# Designing a nanobody against Anaeroplasma ParE

The target is the plasmid stabilization system protein ParE from Anaeroplasma.

Target sequence, possibly a single domain: MHYKIEYSSIAENSLNEIYDYISNVLLGPRAAQIITLGIMSTINSLSELPKRNKLCDEIFLKNKNIRSTHFKNFKILYYIDDNSSTITIVNIFYSKRNINIVII

Starting nanobody, numbered sequentially along the chain: QVQLQESGGGLVQAGDSLRLSCAASGRTSSINLMGWFRQAPGKEREFVAASGSLVLMRDSVKGRFTISRNNAKNTVYLQMNSLKPEDTAVYYCVAVTVRPGDSPYDNDIIAYWGQGTQVTVSS

Here is the predicted structure of the unmutated complex.
Amino acid sequence: MHYKIEYSSIAENSLNEIYDYISNVLLGPRAAQIITLGIMSTINSLSELPKRNKLCDEIFLKNKNIRSTHFKNFKILYYIDDNSSTITIVNIFYSKRNINIVII
Amino acid sequence: QVQLQESGGGLVQAGDSLRLSCAASGRTSSINLMGWFRQAPGKEREFVAASGSLVLMRDSVKGRFTISRNNAKNTVYLQMNSLKPEDTAVYYCVAVTVRPGDSPYDNDIIAYWGQGTQVTVSS
Repeated sequence: MHYKIEYSSIAENSLNEIYDYISNVLLGPRAAQIITLGIMSTINSLSELPKRNKLCDEIFLKNKNIRSTHFKNFKILYYIDDNSSTITIVNIFYSKRNINIVII
Repeated sequence: QVQLQESGGGLVQAGDSLRLSCAASGRTSSINLMGWFRQAPGKEREFVAASGSLVLMRDSVKGRFTISRNNAKNTVYLQMNSLKPEDTAVYYCVAVTVRPGDSPYDNDIIAYWGQGTQVTVSS
């Protein structure tokens, strides 16, 4: 099965913020490029086997059928619409953040 | 393992269009993602657009730039319309492959970069 992938506006903004933060605050622009490409490549791989990742353990996310995957310390939340064969990337964030904050 | 050949850059005036091409050769079956970054003088390299199973575009170029991909030819294109002087930069093609990381649940990427093609937009 091959799924179409869509980014929410929240996820697009998060990716830009992650790039800016890594580039300017943490590890510099080369690291920001690698992390950004890694996140995007991990997301792209979901089109093949999107259900291999389990639902989130948090009940409010599980009730919305939110799954997670990661690249390095960055967690990627998504859900699958089997009727349209579409994956929606809900948010992307540093994995040590409280994910209750990032889904509203 | 992957080689990238860019073409299509040049000197144009504001409002003009350019189309960049990047053809990949070598072990192209492992390419997960292709895209474009750019680097303006004195600035850091920045993301412009990527095409895989999805198109993602930087906000500042949405509506003016279009990315497309010919998978059979392993070629990605960047159509740049309504060019502005602030679009002046070296444009780099990138191709990304995925490899297993040090942990069974973690992957690393390998990014292959082209040499870049200069785009200069005069006012």

All structures and binding effects here are computed, not measured.

## Design 1

Problem: The starting nanobody is the first template. What happens when it receives L33W in CDR1 and I109V in CDR3?

Solution: The pair is predicted to impair binding greatly. In the template, Leu33 rests on target Met40, while Ile109 covers target Ile34, Leu37, Gly38 and Phe71. The mutant cannot be placed reliably. Tryptophan may crowd Met40, but neither mutation is tested alone.

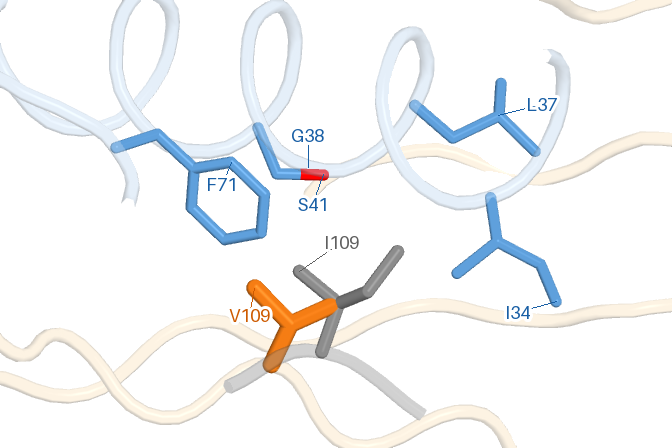
I109V near target Ile34, Leu37, Gly38 and Phe71, with the old side chain gray, the new one orange and target residues blue. Throughout, dashed lines are the polar contacts of just the one model drawn; the discussion ignores those that don't recur across predictions.

## Design 2

Problem: How does I109T fare by itself?

Solution: It is predicted to impair binding severely, and no dependable pose emerges. Short and polar, threonine may neither cover the nonpolar target patch under Ile109 nor reach hydrogen-bonding partners beyond it.

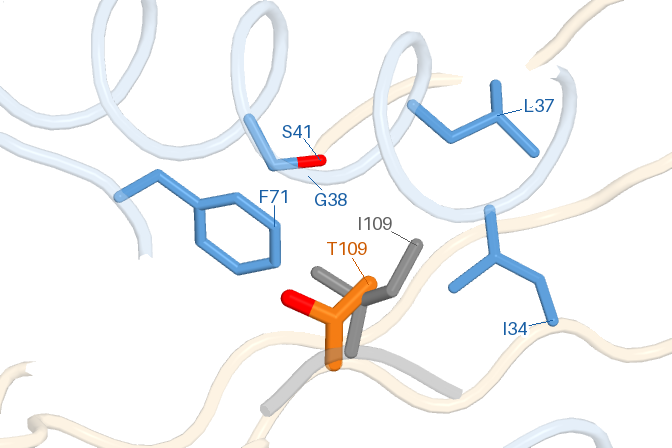
I109T beside target Ile34, Leu37, Gly38 and Phe71.

## Design 3

Problem: What does V96F in CDR3 do?

Solution: This mutation is predicted to impair binding. Val96 lies against target Leu37, where a phenyl ring may be too bulky, although the mutant's placement is too uncertain to tell.

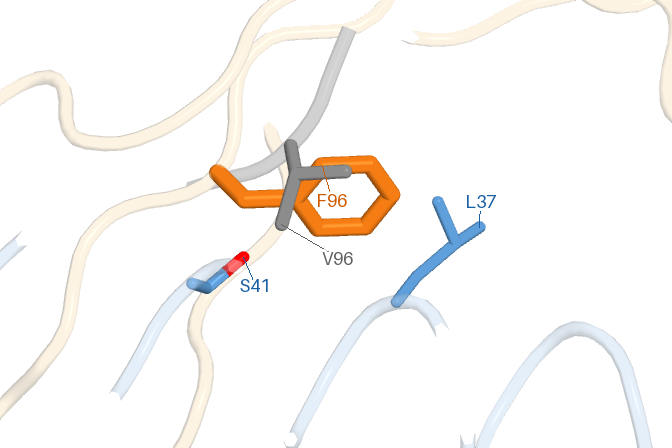
V96F with target Leu37 and Ser41.

## Design 4

Problem: What follows from N32L and L33I in CDR1?

Solution: Together they are predicted to impair binding sharply. Asn32 hydrogen-bonds to target Ser41, Asn44 and Ser45, which a leucine side chain cannot do. Isoleucine may also fit target Met40 differently. With no trustworthy pose, both explanations are tentative.

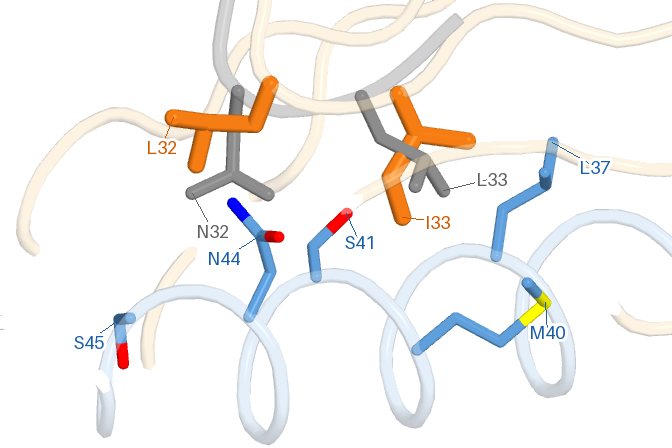
N32L and L33I facing target Met40, Ser41, Asn44 and Ser45.

## Design 5

Problem: What is the effect of S53N in CDR2 with I109V?

Solution: Predicted binding stays about the same, so the template stands. Like serine, Asn53 hydrogen-bonds to target Asn44, but it also touches target His2 and bonds to Ser47. Val109 keeps target Gly38 and Phe71 while losing Ile34 and Leu37. Gain and loss may cancel.

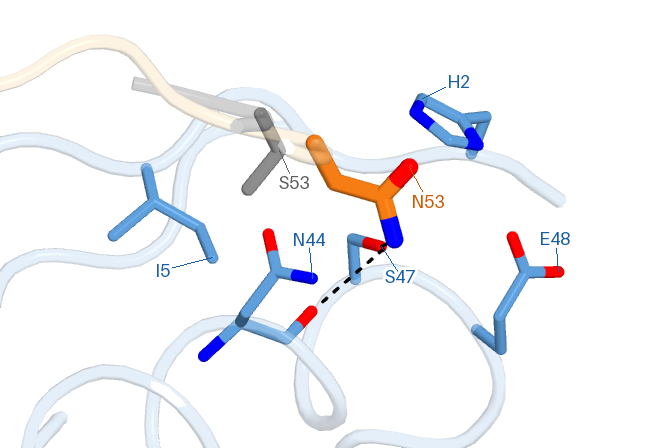
S53N among target His2, Asn44 and Ser47.

## Design 6

Problem: How does S53Y compare with the template?

Solution: S53Y is predicted to improve binding and is carried forward. Tyr53 gives up serine's side-chain bond to target Asn44 but keeps the backbone one. It lies against target His2, Asn44 and Ser47 and hydrogen-bonds to His2, while neighboring Leu54 gains target Ile43 and Asn44. The broad ring probably fills space that serine leaves open.

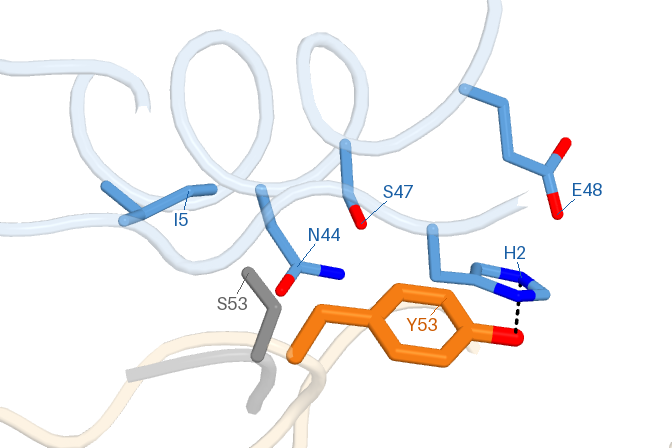
S53Y among target His2, Asn44 and Ser47.

## Design 7

Problem: What do V55I in CDR2 and I109F do?

Solution: They are predicted to impair binding. Neither residue at 55 touches the target consistently. Phe109 keeps target Phe71 but trades Ile34, Leu37 and Gly38 for the more polar Ser41 and Thr42. The ring may displace CDR3, since Asp106 loses its hydrogen bond to target His70 and Asp108 its salt bridge to target Lys72.

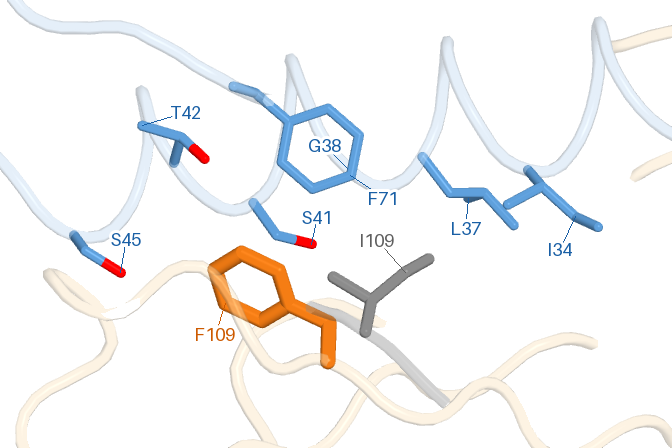
I109F with target Ile34, Leu37, Ser41, Thr42 and Phe71.

## Design 8

Problem: How do N32R and the CDR3 mutation Y105L fare?

Solution: The combination is predicted to impair binding greatly, leaving the pose unresolved. Arginine may be too long to reproduce Asn32's hydrogen bonds. Tyr105 bonds to target His70 through its backbone, so the contacts do not reveal what leucine changes.

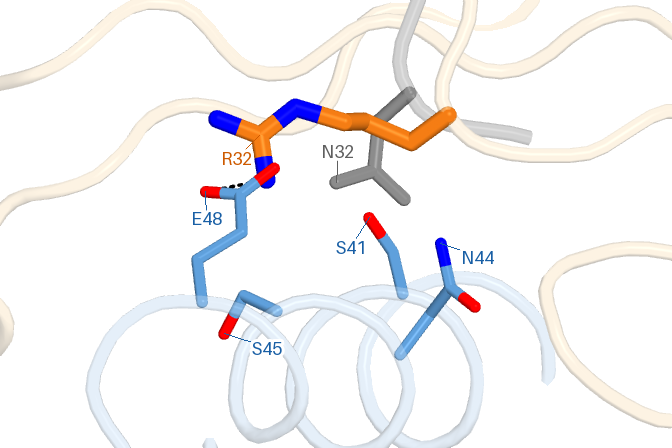
N32R near target Ser41, Asn44 and Ser45.

## Design 9

Problem: What happens with Y53L and L54Y in CDR2?

Solution: The swap is predicted to impair binding. Leu53 still touches target His2 and Ser47 but loses the hydrogen bond to His2. Tyr54 lies along target Ile5, Glu6 and Tyr7, abandoning Ile43 and Asn44, and Asn32's side chain loses its bond to target Asn44. A ring at 54 may pull the loop out of position.

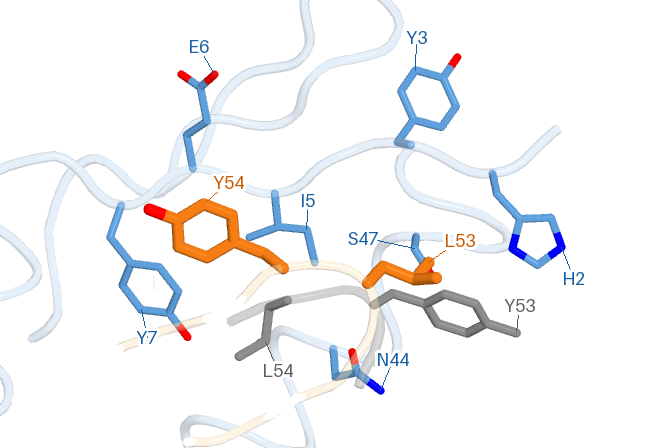
Y53L and L54Y with target His2, Ile5, Glu6, Tyr7 and Asn44.

## Design 10

Problem: What results from L54G and L56M in CDR2?

Solution: This pair is predicted to improve binding and joins the template. Gly54 only grazes target Ile5 and Asn44, but Met56 reaches target Tyr7, Glu12, Leu15 and Met40, where Leu56 held only Met40. Tyr53 gains a backbone-to-backbone hydrogen bond with target Ile5. Glycine may let the loop approach that strand while flexible methionine fills the adjoining space, though their contributions cannot be separated.

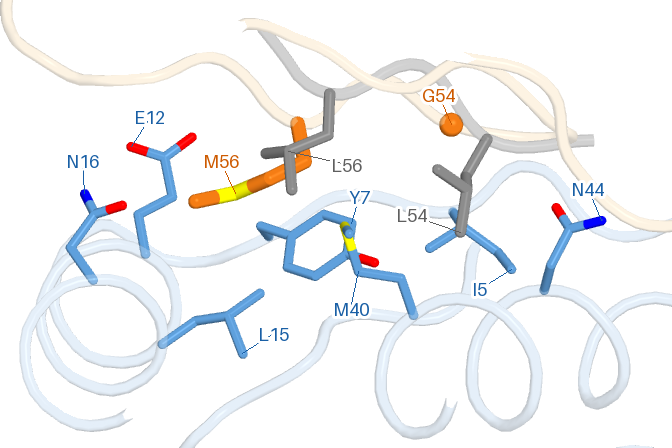
L54G and L56M with target Ile5, Tyr7, Glu12, Leu15 and Met40.

## Design 11

Problem: What does N32W with I109V do?

Solution: The mutations are predicted to impair binding severely. Trp32 leans on target Asn44 and Ser45 but loses asparagine's side-chain hydrogen bonds. Val109 retains only target Gly38. Since Design 5 tolerates valine, the loss of Asn32 is the likelier cause.

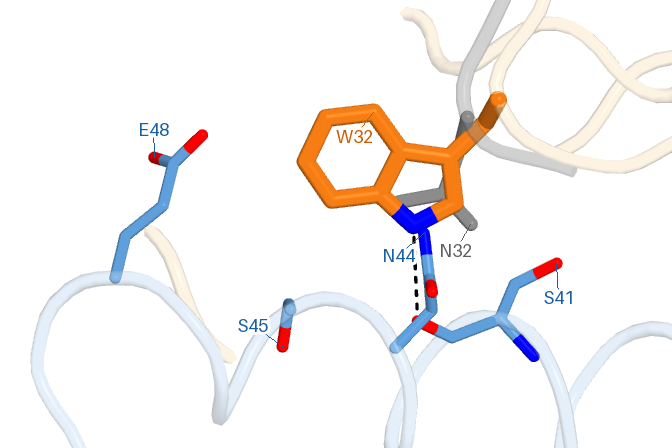
N32W against target Ser41, Asn44 and Ser45.

## Design 12

Problem: How do Y53R and V96I compare with the template?

Solution: They are predicted to impair binding greatly. Yet Arg53 keeps tyrosine's target partners, Ile96 still touches target Leu37, and the only loss is Asp106's bond to target His70. The contacts do not explain so large a drop.

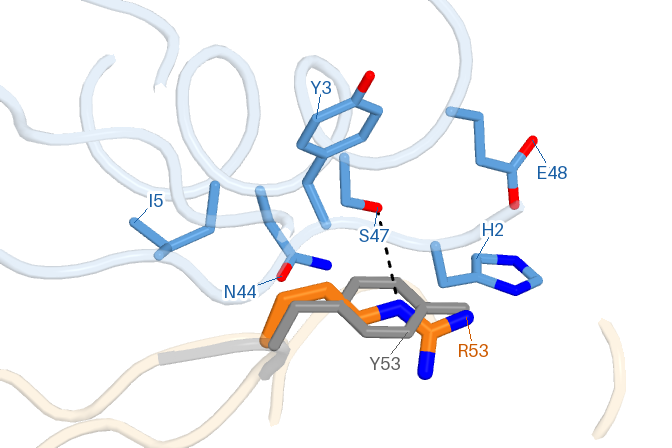
Y53R among target His2, Ile5, Asn44 and Ser47.

## Design 13

Problem: What follows from Y53F and I109R?

Solution: Binding is predicted to be essentially unchanged, and neither mutation is kept. Phe53 loses the hydrogen bond to target His2 but preserves the ring's packing. Arg109 leaves target Ile34, Leu37 and Gly38 and hydrogen-bonds to Ser41 and Thr42. Its long reach may let polar contacts replace nonpolar ones.

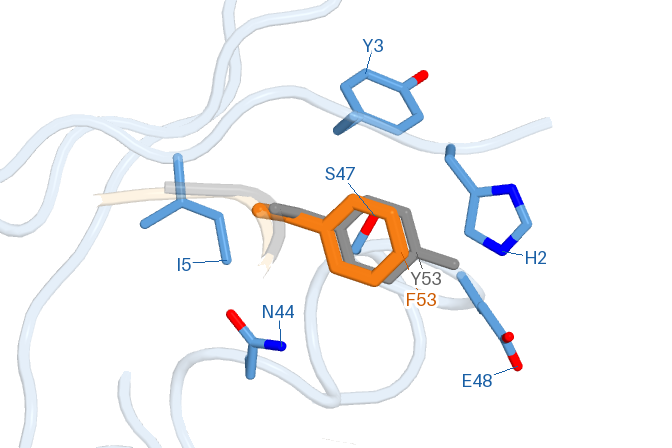
Y53F among target His2, Ile5, Asn44 and Ser47.

## Design 14

Problem: What do D59L in CDR2 and A111L in CDR3 do?

Solution: Both enter the template, as together they are predicted to improve binding. Asp59 sits near target Glu12, another negative charge. Leu59 removes that likely repulsion, nestles against target Glu12, Asn13 and Asn16, and bonds to Asn16 through its backbone. Whereas Ala111 merely brushes target Leu37, Leu111 covers both Ile34 and Leu37. Either change could account for the gain.

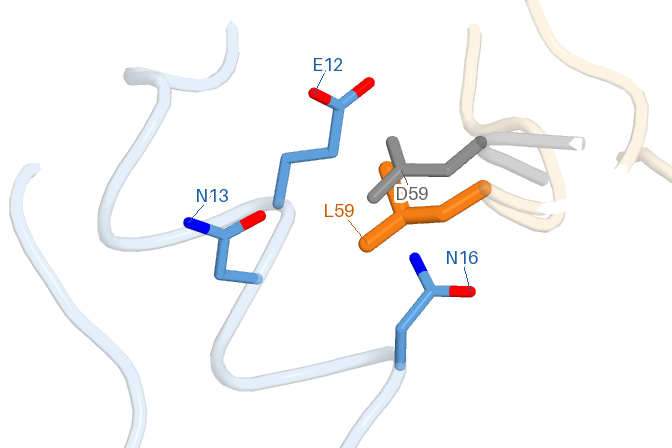
D59L beside target Glu12, Asn13 and Asn16.

## Design 15

Problem: How do Y53G and R58K in CDR2 fare?

Solution: This design is predicted to impair binding. Gly53 keeps its backbone bonds but loses all the ring's contacts. Arg58 forms a salt bridge with target Asp20, whereas the shorter Lys58 only skims target Asn16, suggesting that positive charge alone is insufficient. Both losses may contribute.

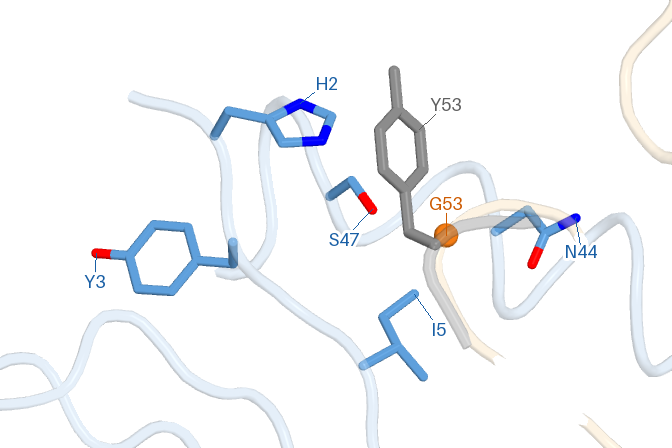
Y53G near target His2, Ile5, Asn44 and Ser47.

## Design 16

Problem: What does Y53H do alone?

Solution: Predicted binding holds roughly level, so tyrosine stays. His53 lacks the hydrogen bond to target His2 but lies against His2, Ile5, Asn44 and Ser47, with its backbone bonds intact. As with phenylalanine, the flat ring seems to matter more than tyrosine's hydroxyl.

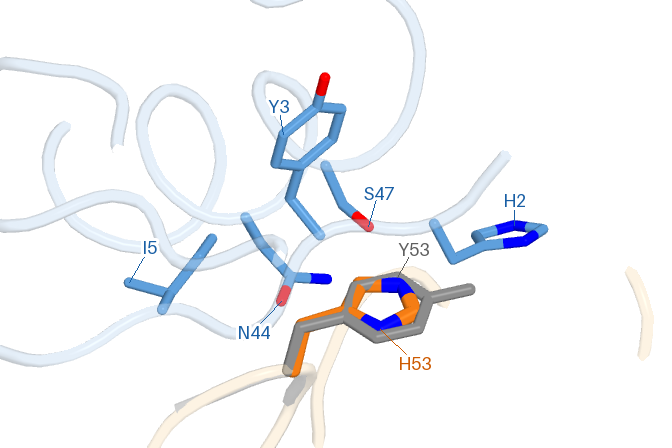
Y53H among target His2, Ile5, Asn44 and Ser47.

## Design 17

Problem: What is the effect of Y53A with L111F?

Solution: The pair is predicted to impair binding. Ala53 keeps its backbone bonds and touches target Ile5, but no longer reaches His2 or Ser47. Phe111 adds target Gln33 to Ile34 and Leu37. Losing the ring at 53 is a plausible cause, though phenylalanine at 111 may contribute.

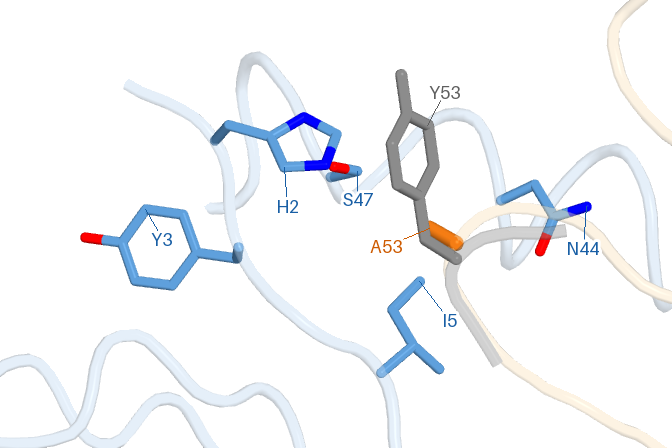
Y53A near target His2, Ile5, Asn44 and Ser47.

## What ParE wants from a binder

Design 14 is the best overall. Carrying S53Y, L54G, L56M, D59L and A111L, it is predicted to bind far better than the starting nanobody, with a confidently modelled interface.

Final sequence: QVQLQESGGGLVQAGDSLRLSCAASGRTSSINLMGWFRQAPGKEREFVAASGYGVMMRLSVKGRFTISRNNAKNTVYLQMNSLKPEDTAVYYCVAVTVRPGDSPYDNDIILYWGQGTQVTVSS

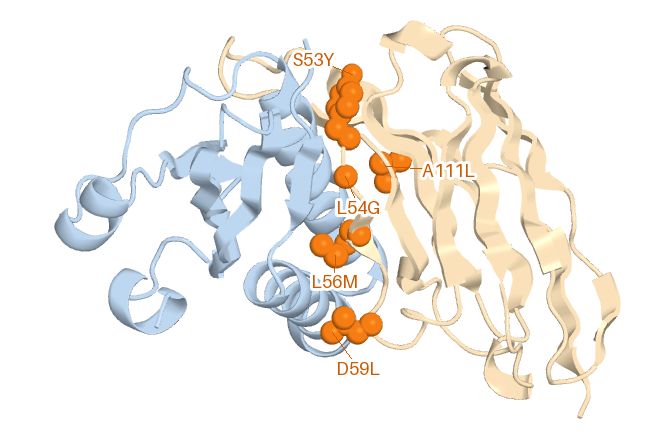
The final complex, with the target pale blue, the nanobody pale orange and side chains that differ from the start as orange spheres.

Along the target helix bearing Ile34, Leu37 and Met40, the predictions favor moderately sized aliphatic side chains: the nanobody's Leu33, Val96, Ile109 and Leu111. Framework Phe37 and Phe47 also cover this face. Where the helix turns polar, at Ser41, Asn44 and Ser45, they favor the compact amide of the nanobody's Asn32.

In CDR2, they favor an aromatic ring at 53 against target His2 and Ile5, Gly54 paired with Met56 reaching toward target Tyr7 and Leu15, Arg58 opposite target Asp20, and an uncharged Leu59 beside target Glu12.

The predictions argue against threonine at nanobody position 109 and phenylalanine at 96. Less certainly, because the mutations come in pairs, they discourage replacing Asn32, losing the ring at 53, putting large rings at 33, 54 or 109, and leaving a negative charge beside target Glu12.